The target was a disulfide oxidoreductase.

Target sequence: MEQKSETGKITKDMIIGEILQKNPETSEVFMELGIHCIGCHGGAFESLEDGLKAHGKTDKDVEEAVKKMNEIVGKKKAD

Starting minibinder sequence: PKSLDELLDEMLEAAKDPNKEKEVAKLIDEIIRRFKKLLRRLRSKISKKTQMLAKFNISNLREARMNVSNLMMIKIVYQMGKHTLRKMLN

Predicted complex (target, then binder):
């Protein structure tokens, strides 16, 4: 299990709510995917993969979302 | 009158107490009204992407309003609200 205090690498198995609490800037990835409400019907307690697939996204969309989220988080940590 | 930043802080603090659900609900309603007002005033001065982010923020605040005892959702809209506010004011 990854230590969150010094590593911010986002994975598809992480819970959406936990990702957004620590990295609110990643909400822009959800918005860009056309997702209008993150927490609808308990979505915040689902993994990133499961939540995206529940919104009709493919495995490829999930992989791209993870990449974008880590790019956003990586840019903030580099500063 | 309290700033949006202060209202967000109060929402999160009140949400930690399960006996304050009515207070949390009132705070969320006020936060939504204040974000809508801010968006109206700043629309011509902020980017389209930031306008979309503000609308996304309001939608998620409405979701949190539907179940104010959901502390995870409150924490999410707290953090997203702070982020959105900074984007709108920059």
């Amino acid at each position: 299990m990854e230590q969150k205090s010094e590593t911010g690498k986002i994975t598809k198995d992480m819970i959406i709510g936990e990702i957004l609490q620590k990295n609110p800037e990643t909400s822009e990835v959800f918005m860009e995917l056309g997702i209008h409400c993150i927490g609808c019907h308990g979505g915040a307690f689902e993994s990133l993969e499961d939540g995206l697939k529940a919104h009709g996204k493919t495995d490829k969309d999930v992989e791209e979302a993870v990449k974008k989220m880590n790019e956003i988080v990586g840019k903030k940590k580099a500063d | 009158p309290k700033s949006l930043d202060e209202l967000l802080d109060e929402m999160l603090e009140a949400a930690k107490d399960p006996n304050k659900e009515k207070e949390v609900a009132k705070l969320i309603d006020e936060i939504i009204r204040r974000f809508k007002k801010l968006l109206r005033r700043l629309r011509s001065k902020i980017s389209k992407k930031t306008q979309m982010l503000a609308k996304f923020n309001i939608s998620n605040l409405r979701e949190a309003r539907m179940n104010v005892s959901n502390l995870m959702m409150i924490k999410i809209v707290y953090q997203m609200g702070k982020h959105t506010l900074r984007k709108m004011l920059n």

Every structure and every effect on binding described here was predicted by computation, not measured.

The K49R variant was predicted to bind the target better than the starting design. On the binder's third helix, Lys49 had formed salt bridges with target Glu28 and Glu32 and rested against Met31. Arginine kept these and added packing against Glu32, while binder Leu53 reached target Glu28. The broad guanidinium group probably suited this acidic patch, and the variant became the incumbent, the design on which further substitutions were made.

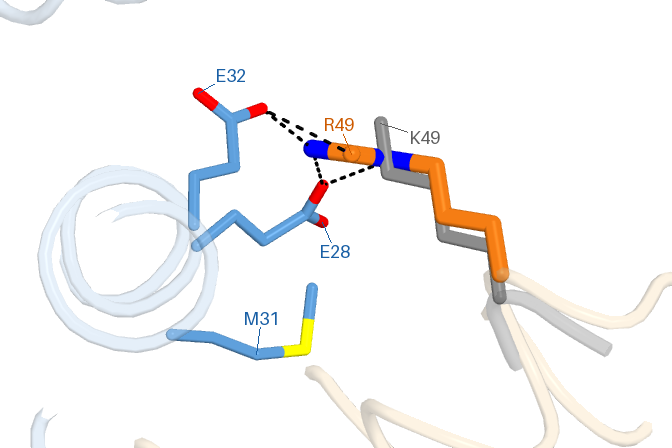
K49R beside target Glu28, Met31 and Glu32, with the old side chain gray, the new one orange and target residues blue. Each close-up shows one of several predicted models, with close polar atoms joined by dashes; the discussion ignores those that don't recur across predictions.

With F56T/K75Q/Q79T, the modelled interaction with the target suffered greatly. Binder Phe56, on helix 3, had lain against target Ser27, Phe30, Met31, His36 and Ile38, whereas threonine reached only His36. New hydrogen bonds from the substituted residues to target His36, Gln21 and the Leu20 backbone apparently could not replace the lost aromatic packing.

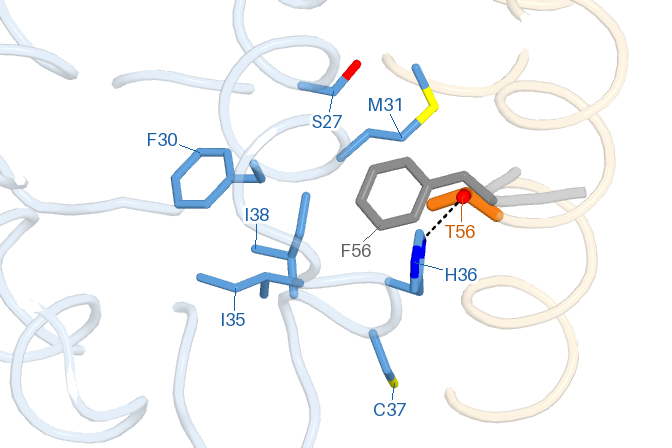
F56T among target Ser27, Phe30, Met31, His36 and Ile38.

If tested, F56I/I76L/M80Y was expected to fall far behind the incumbent. The original side chains had covered a largely nonpolar target surface that included Leu20, Phe30, Met31 and Ile38. Reshaping them together may have spoiled the fit, but the variant could not be placed reliably, so its contacts were unknown.

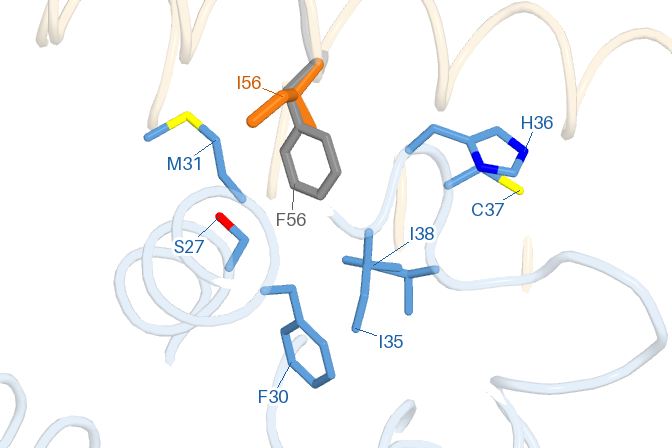
F56I laid onto the earlier design's pose, near target Phe30, Met31, His36 and Ile38.

The computed effect of A15G/R49K/H83Y on affinity was detrimental. Back as lysine, binder residue 49 lost target Glu32 and Met31, while Tyr83 on helix 4 preserved the histidine's contacts. Binder Gly15 lay outside the interface, though glycine can destabilize a helix. Given K49R, losing arginine was a likely contributor.

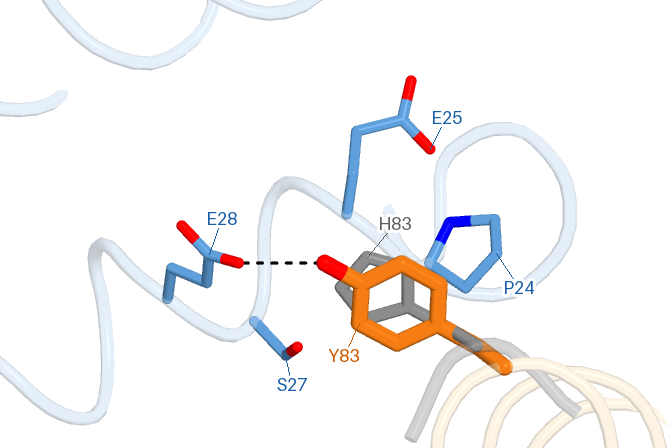
H83Y beside target Pro24, Glu25, Ser27 and Glu28.

When M52K/N57H/H83Y was introduced, the prediction was tighter binding. Binder Tyr83 retained contact with target Pro24 and Glu25 and the hydrogen bond to Glu28, and its larger ring now also leaned on Glu28. Binder Lys52 touched target Met31 as methionine had, and binder position 57 stayed out of steady contact. No substitution could be credited alone, and all three passed into the new incumbent.

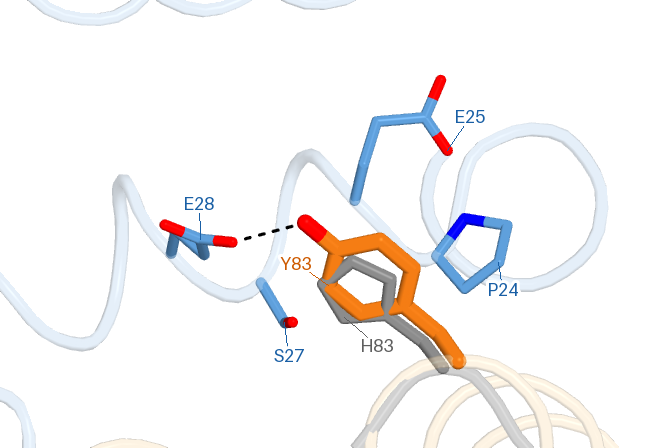
H83Y with target Pro24, Glu25, Ser27 and Glu28.

R49Q/K75Q/K87N yielded a binder predicted to grip the target far less firmly than the incumbent. Neutral Gln49 could not form the salt bridges to target Glu28 and Glu32. Binder Gln75 still met target Gln21, while binder Asn87 lost a marginal contact with target Glu28. Removing positive charge opposite an acidic surface plausibly did the damage.

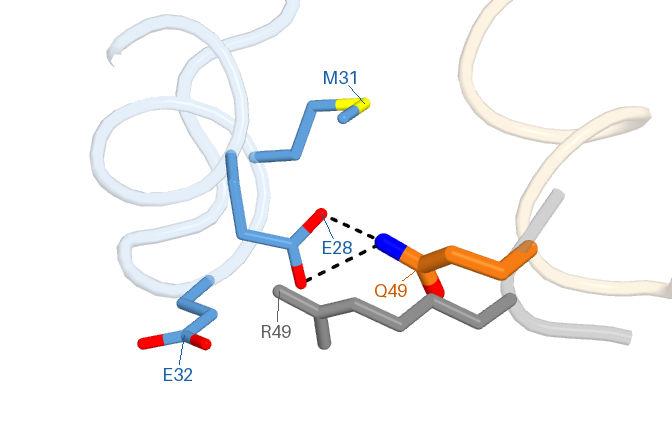
R49Q facing target Glu28, Met31 and Glu32.

Against this target, the R49E/F56M/E63A variant was computed to be a worse binder than the incumbent. Binder Glu49 lost the salt bridges and brought negative charge toward the target's glutamates, and binder Ala63 gave up target Gly39 and Cys40. Flexible, nonpolar Met56 kept the phenylalanine's target partners except Phe30, which may have limited the loss.

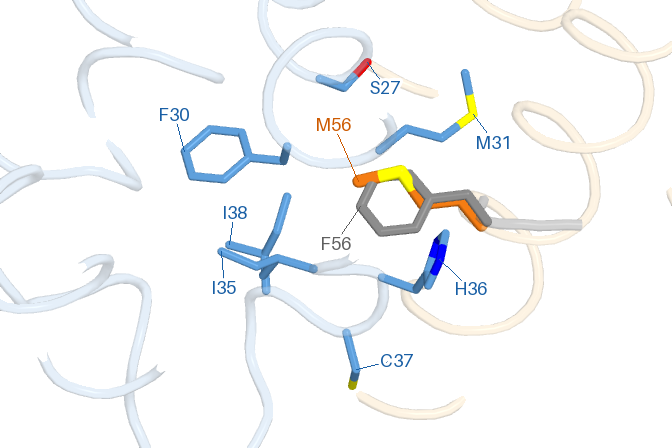
F56M among target Ser27, Phe30, Met31, His36 and Ile38.

The predicted interaction between the target and the R49H/F56L/N60L variant suffered severely. Along binder helix 3, His49 made no salt bridge and Leu56 retained only target Met31. Binder Leu60 still touched target Ile38 but lacked the amide with which asparagine had hydrogen-bonded to its backbone. Charge pairing, packing and hydrogen bonding thus declined together.

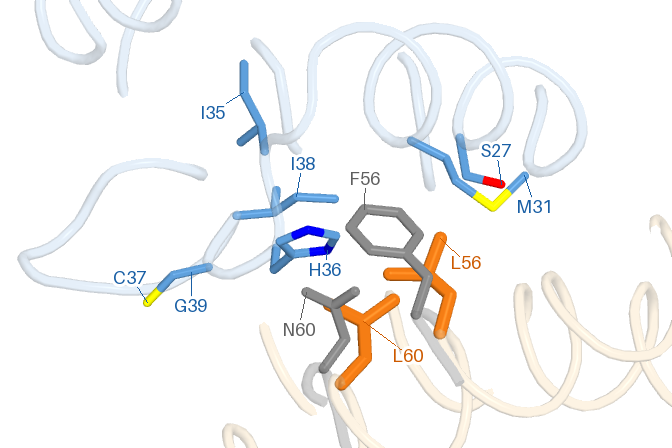
F56L and N60L near target Met31, His36, Cys37 and Ile38.

In a test, R49K/N60L/I76L would be expected to trail the incumbent by a wide margin. Binder Lys49 paired with target Glu28 but not Glu32, and binder Leu60 made no steady contact, again forfeiting the backbone hydrogen bond. On helix 4, Leu76 kept target Leu20 but lost Gly17 and Ala44, perhaps because leucine branches differently from isoleucine.

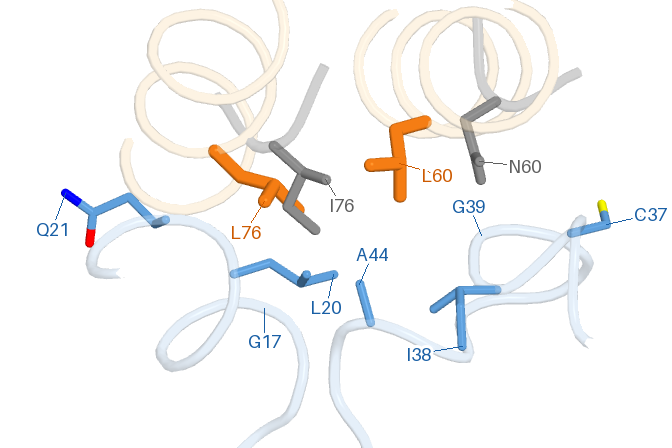
I76L and N60L with target Gly17, Leu20, Ile38 and Ala44.

For M72F/Q79I/Y83R, the expected effect on affinity was strongly detrimental. These helix 4 positions had spanned the target from Gly17, Ala44 and Phe45, through Gln21 and Pro24, to Glu28. No dependable bound arrangement emerged for the variant, so contacts could not show which substitution mattered.

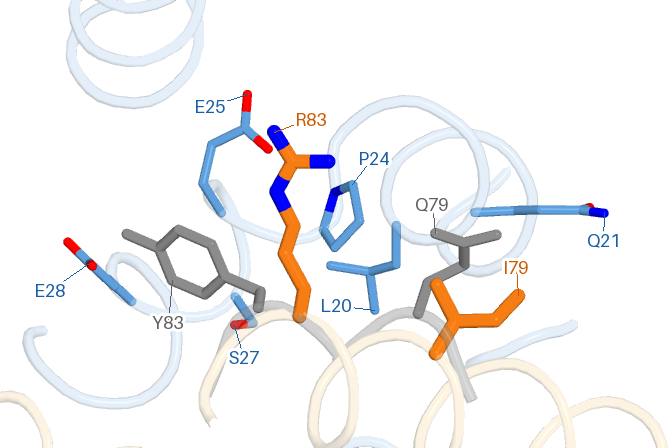
Y83R and Q79I near target Gln21, Pro24, Glu25 and Glu28.

Introducing K52Y/N70V/Q79W led to much looser predicted binding. Binder Lys52 had touched target Met31, the binder's loop residue Asn70 had touched target Phe45, and binder Gln79 had lain against target Gln21 and Pro24. The bulky aromatic replacements may have been hard to accommodate, but the variant's placement was too uncertain to tell.

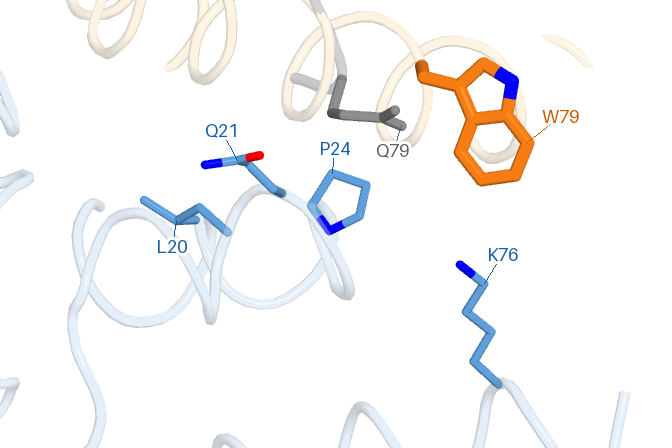
Q79W laid onto the earlier design's pose, near target Leu20, Gln21, Pro24 and Lys76.

K52M/R62K/I76V gave a binder modelled to hold the target about as firmly as the incumbent. Binder Met52 only grazed target Met31, and binder position 62 remained outside the interface. The smaller Val76 lost target Ala44 but kept Gly17 and Leu20. These modest changes appeared to be tolerated, though none was carried forward.

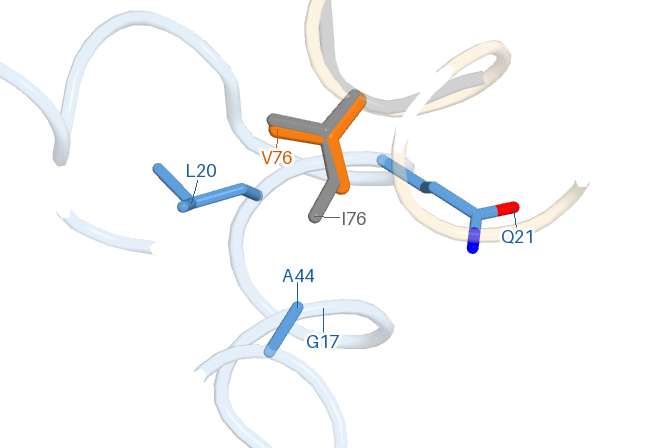
I76V beside target Gly17, Leu20, Gln21 and Ala44.

With I76V alone, the variant was predicted to be about as good a binder as the incumbent, which stayed in place. Valine, beta-branched like isoleucine but one carbon smaller, again kept target Gly17 and Leu20 without Ala44, and binder Met72 picked up target Ile15. The extra carbon seemed dispensable.

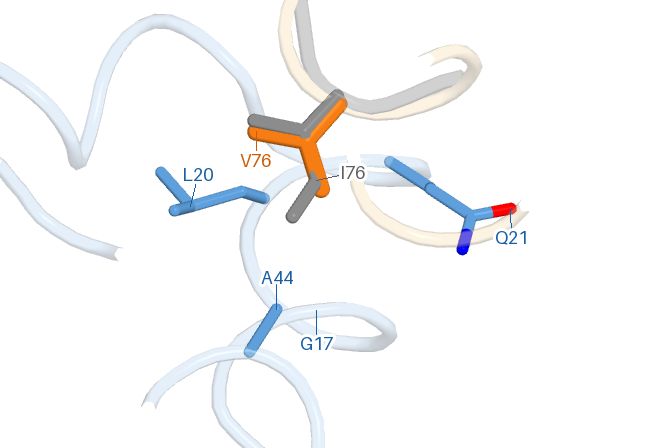
I76V with target Gly17, Leu20, Gln21 and Ala44.

With P1D/R49K/N60H, the computed interaction suffered. Binder Lys49 kept the salt bridges this time but lost arginine's packing against target Met31 and Glu32. Binder His60 touched target Ile38 without the backbone hydrogen bond, and the binder's first residue made no steady contact. Either interface substitution could have contributed.

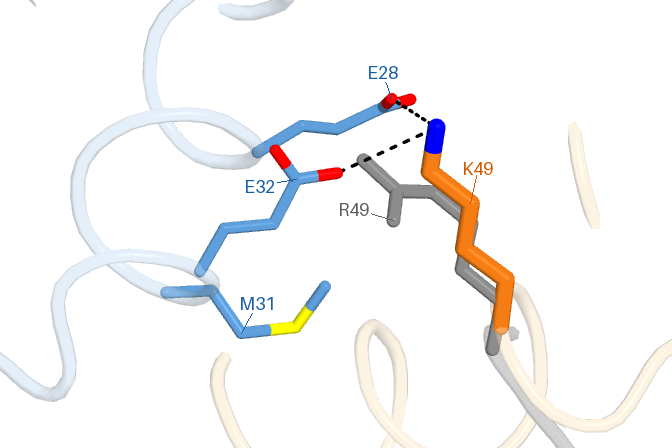
R49K facing target Glu28, Met31 and Glu32.

If tested, K52M/L53H/M80L was expected to finish far behind the incumbent. Binder Met52 still met target Met31. Binder His53 gained a hydrogen bond to target Glu28, but nearby binder Arg49 lost its hold on target Met31 and Glu32. Binder Leu80 traded target Ser27 and Ile38 for Pro24. The new contacts apparently came at the expense of more useful ones.

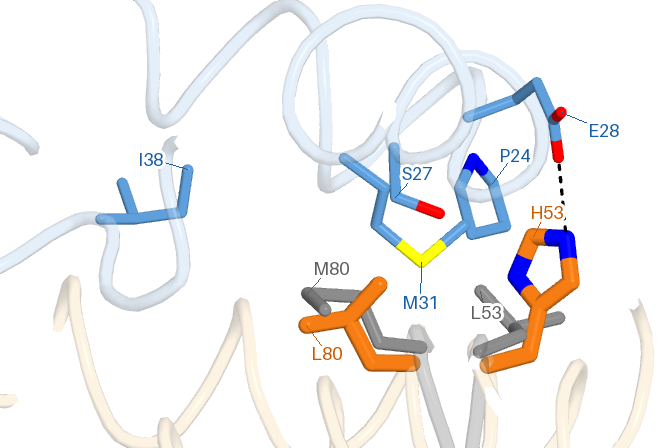
L53H and M80L among target Pro24, Ser27, Glu28, Met31 and Ile38.

The predicted effect of R34N/M66K/I76V on affinity was beneficial. Binder positions 34, on helix 2, and 66, on helix 3, made no steady target contact before or after. Binder Val76 kept target Gly17 and Leu20, and binder Asn70 gained a hydrogen bond to the backbone of target Gly43. Since I76V alone had been neutral, the other substitutions presumably contributed indirectly. This variant became the incumbent.

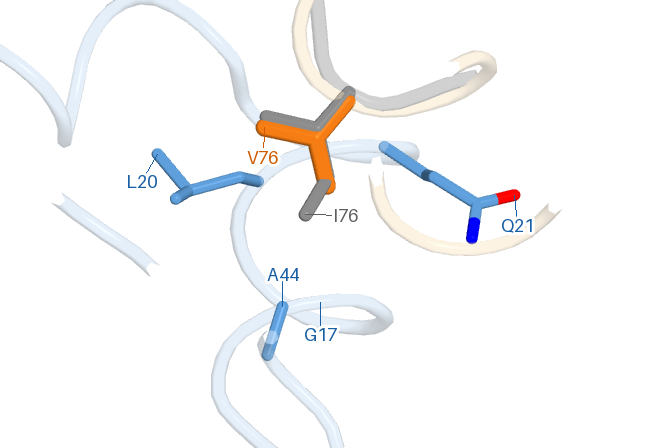
I76V near target Gly17, Leu20, Gln21 and Ala44.

When D5E/K26R/K52M was introduced, modelled binding loosened. Binder positions 5 and 26 lay outside the interface, and Met52 only brushed target Met31. Binder Ser59 and Asn70 lost their hydrogen bonds to the backbones of target His36 and Gly43. K52M had earlier appeared in a neutral variant, so the local contact change did not settle the cause.

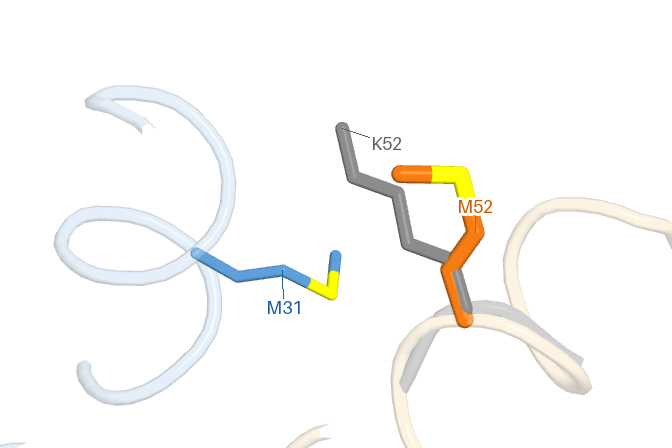
K52M beside target Met31.

V76I yielded a binder predicted to grip less firmly than the incumbent. Isoleucine touched target Gly17 and Leu20 just as valine had, yet binder Ser59 and Asn70 lost their hydrogen bonds to the target backbone. The extra carbon may have shifted how the binder sat. A choice that had been neutral before R34N/M66K mattered after it, showing that a substitution's effect can depend on the surrounding sequence.

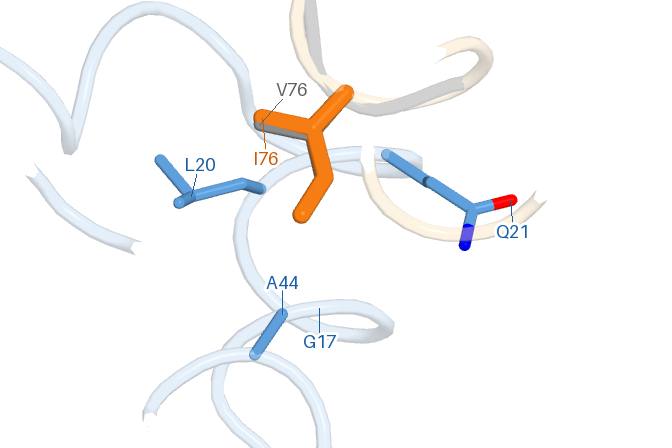
V76I beside target Gly17, Leu20, Gln21 and Ala44.

The K52Q/N60H/N70V variant was computed to be a worse binder of the target than the incumbent. Binder Gln52 kept target Met31, and binder His60 this time preserved the hydrogen bond to target Ile38. Binder Val70 exchanged the bond to target Gly43 for nonpolar contact with Phe45, while binder Met80 lost target Ile38. Those losses offered a plausible explanation, though no substitution was isolated.

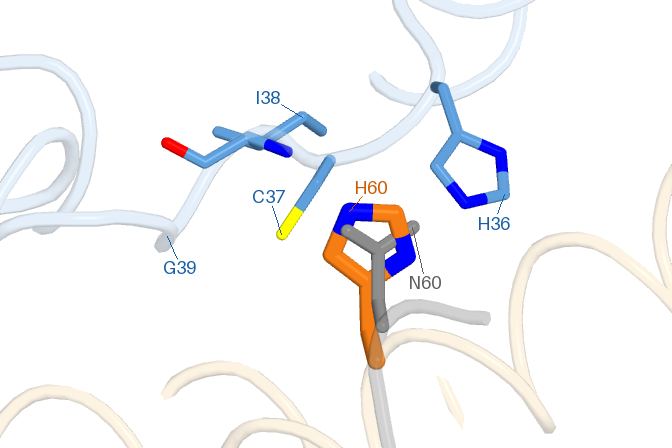
N60H near target His36, Cys37, Ile38 and Gly39.

The best design overall was the incumbent established by R34N/M66K/I76V. It carried R34N/K49R/M52K/N57H/M66K/I76V/H83Y relative to the start and was predicted to bind far better, with a confidently modelled interface.

Final sequence: PKSLDELLDEMLEAAKDPNKEKEVAKLIDEIIRNFKKLLRRLRSKISKRTQKLAKFHISNLREARKNVSNLMMIKVVYQMGKYTLRKMLN

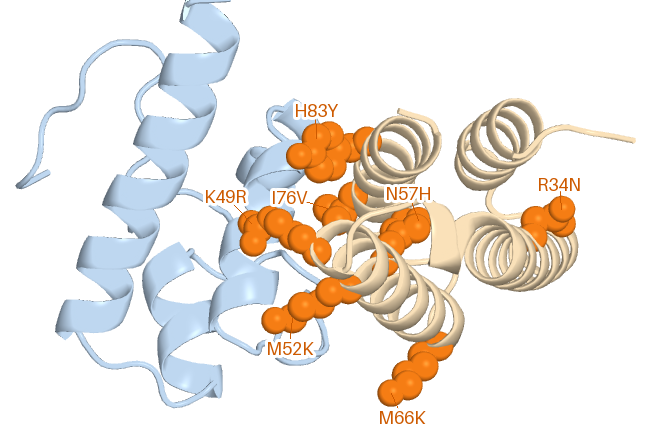
The final complex, with the target pale blue, the binder pale orange and side chains that differ from the start as orange spheres.

The predictions favored a binder that engaged this target through helices 3 and 4. On helix 3, they favored arginine at 49 against target Glu28 and Glu32, leucine at 53 beside target Met31, and phenylalanine at 56 across target Phe30, Met31, His36 and Ile38. The binder's small polar residues Ser59, Asn60 and Asn70 supplied hydrogen bonds to the target's loop backbone at His36, Ile38 and Gly43. On helix 4, the favored design had methionines at 72 and 80 against target Phe45 and Ile38, a compact valine at 76 against target Gly17 and Leu20, glutamine at 79 by target Gln21, and tyrosine at 83 over target Pro24, Glu25 and Glu28.

Only the preferences at binder positions 49 and 76 rested on single substitutions, so the others were less certain. Within that limit, the predictions argued against removing the positive charge at 49, replacing the ring at 56 with a smaller side chain, putting nonpolar residues at 60 or 70, and adding aromatic bulk at 72, 79 or 80.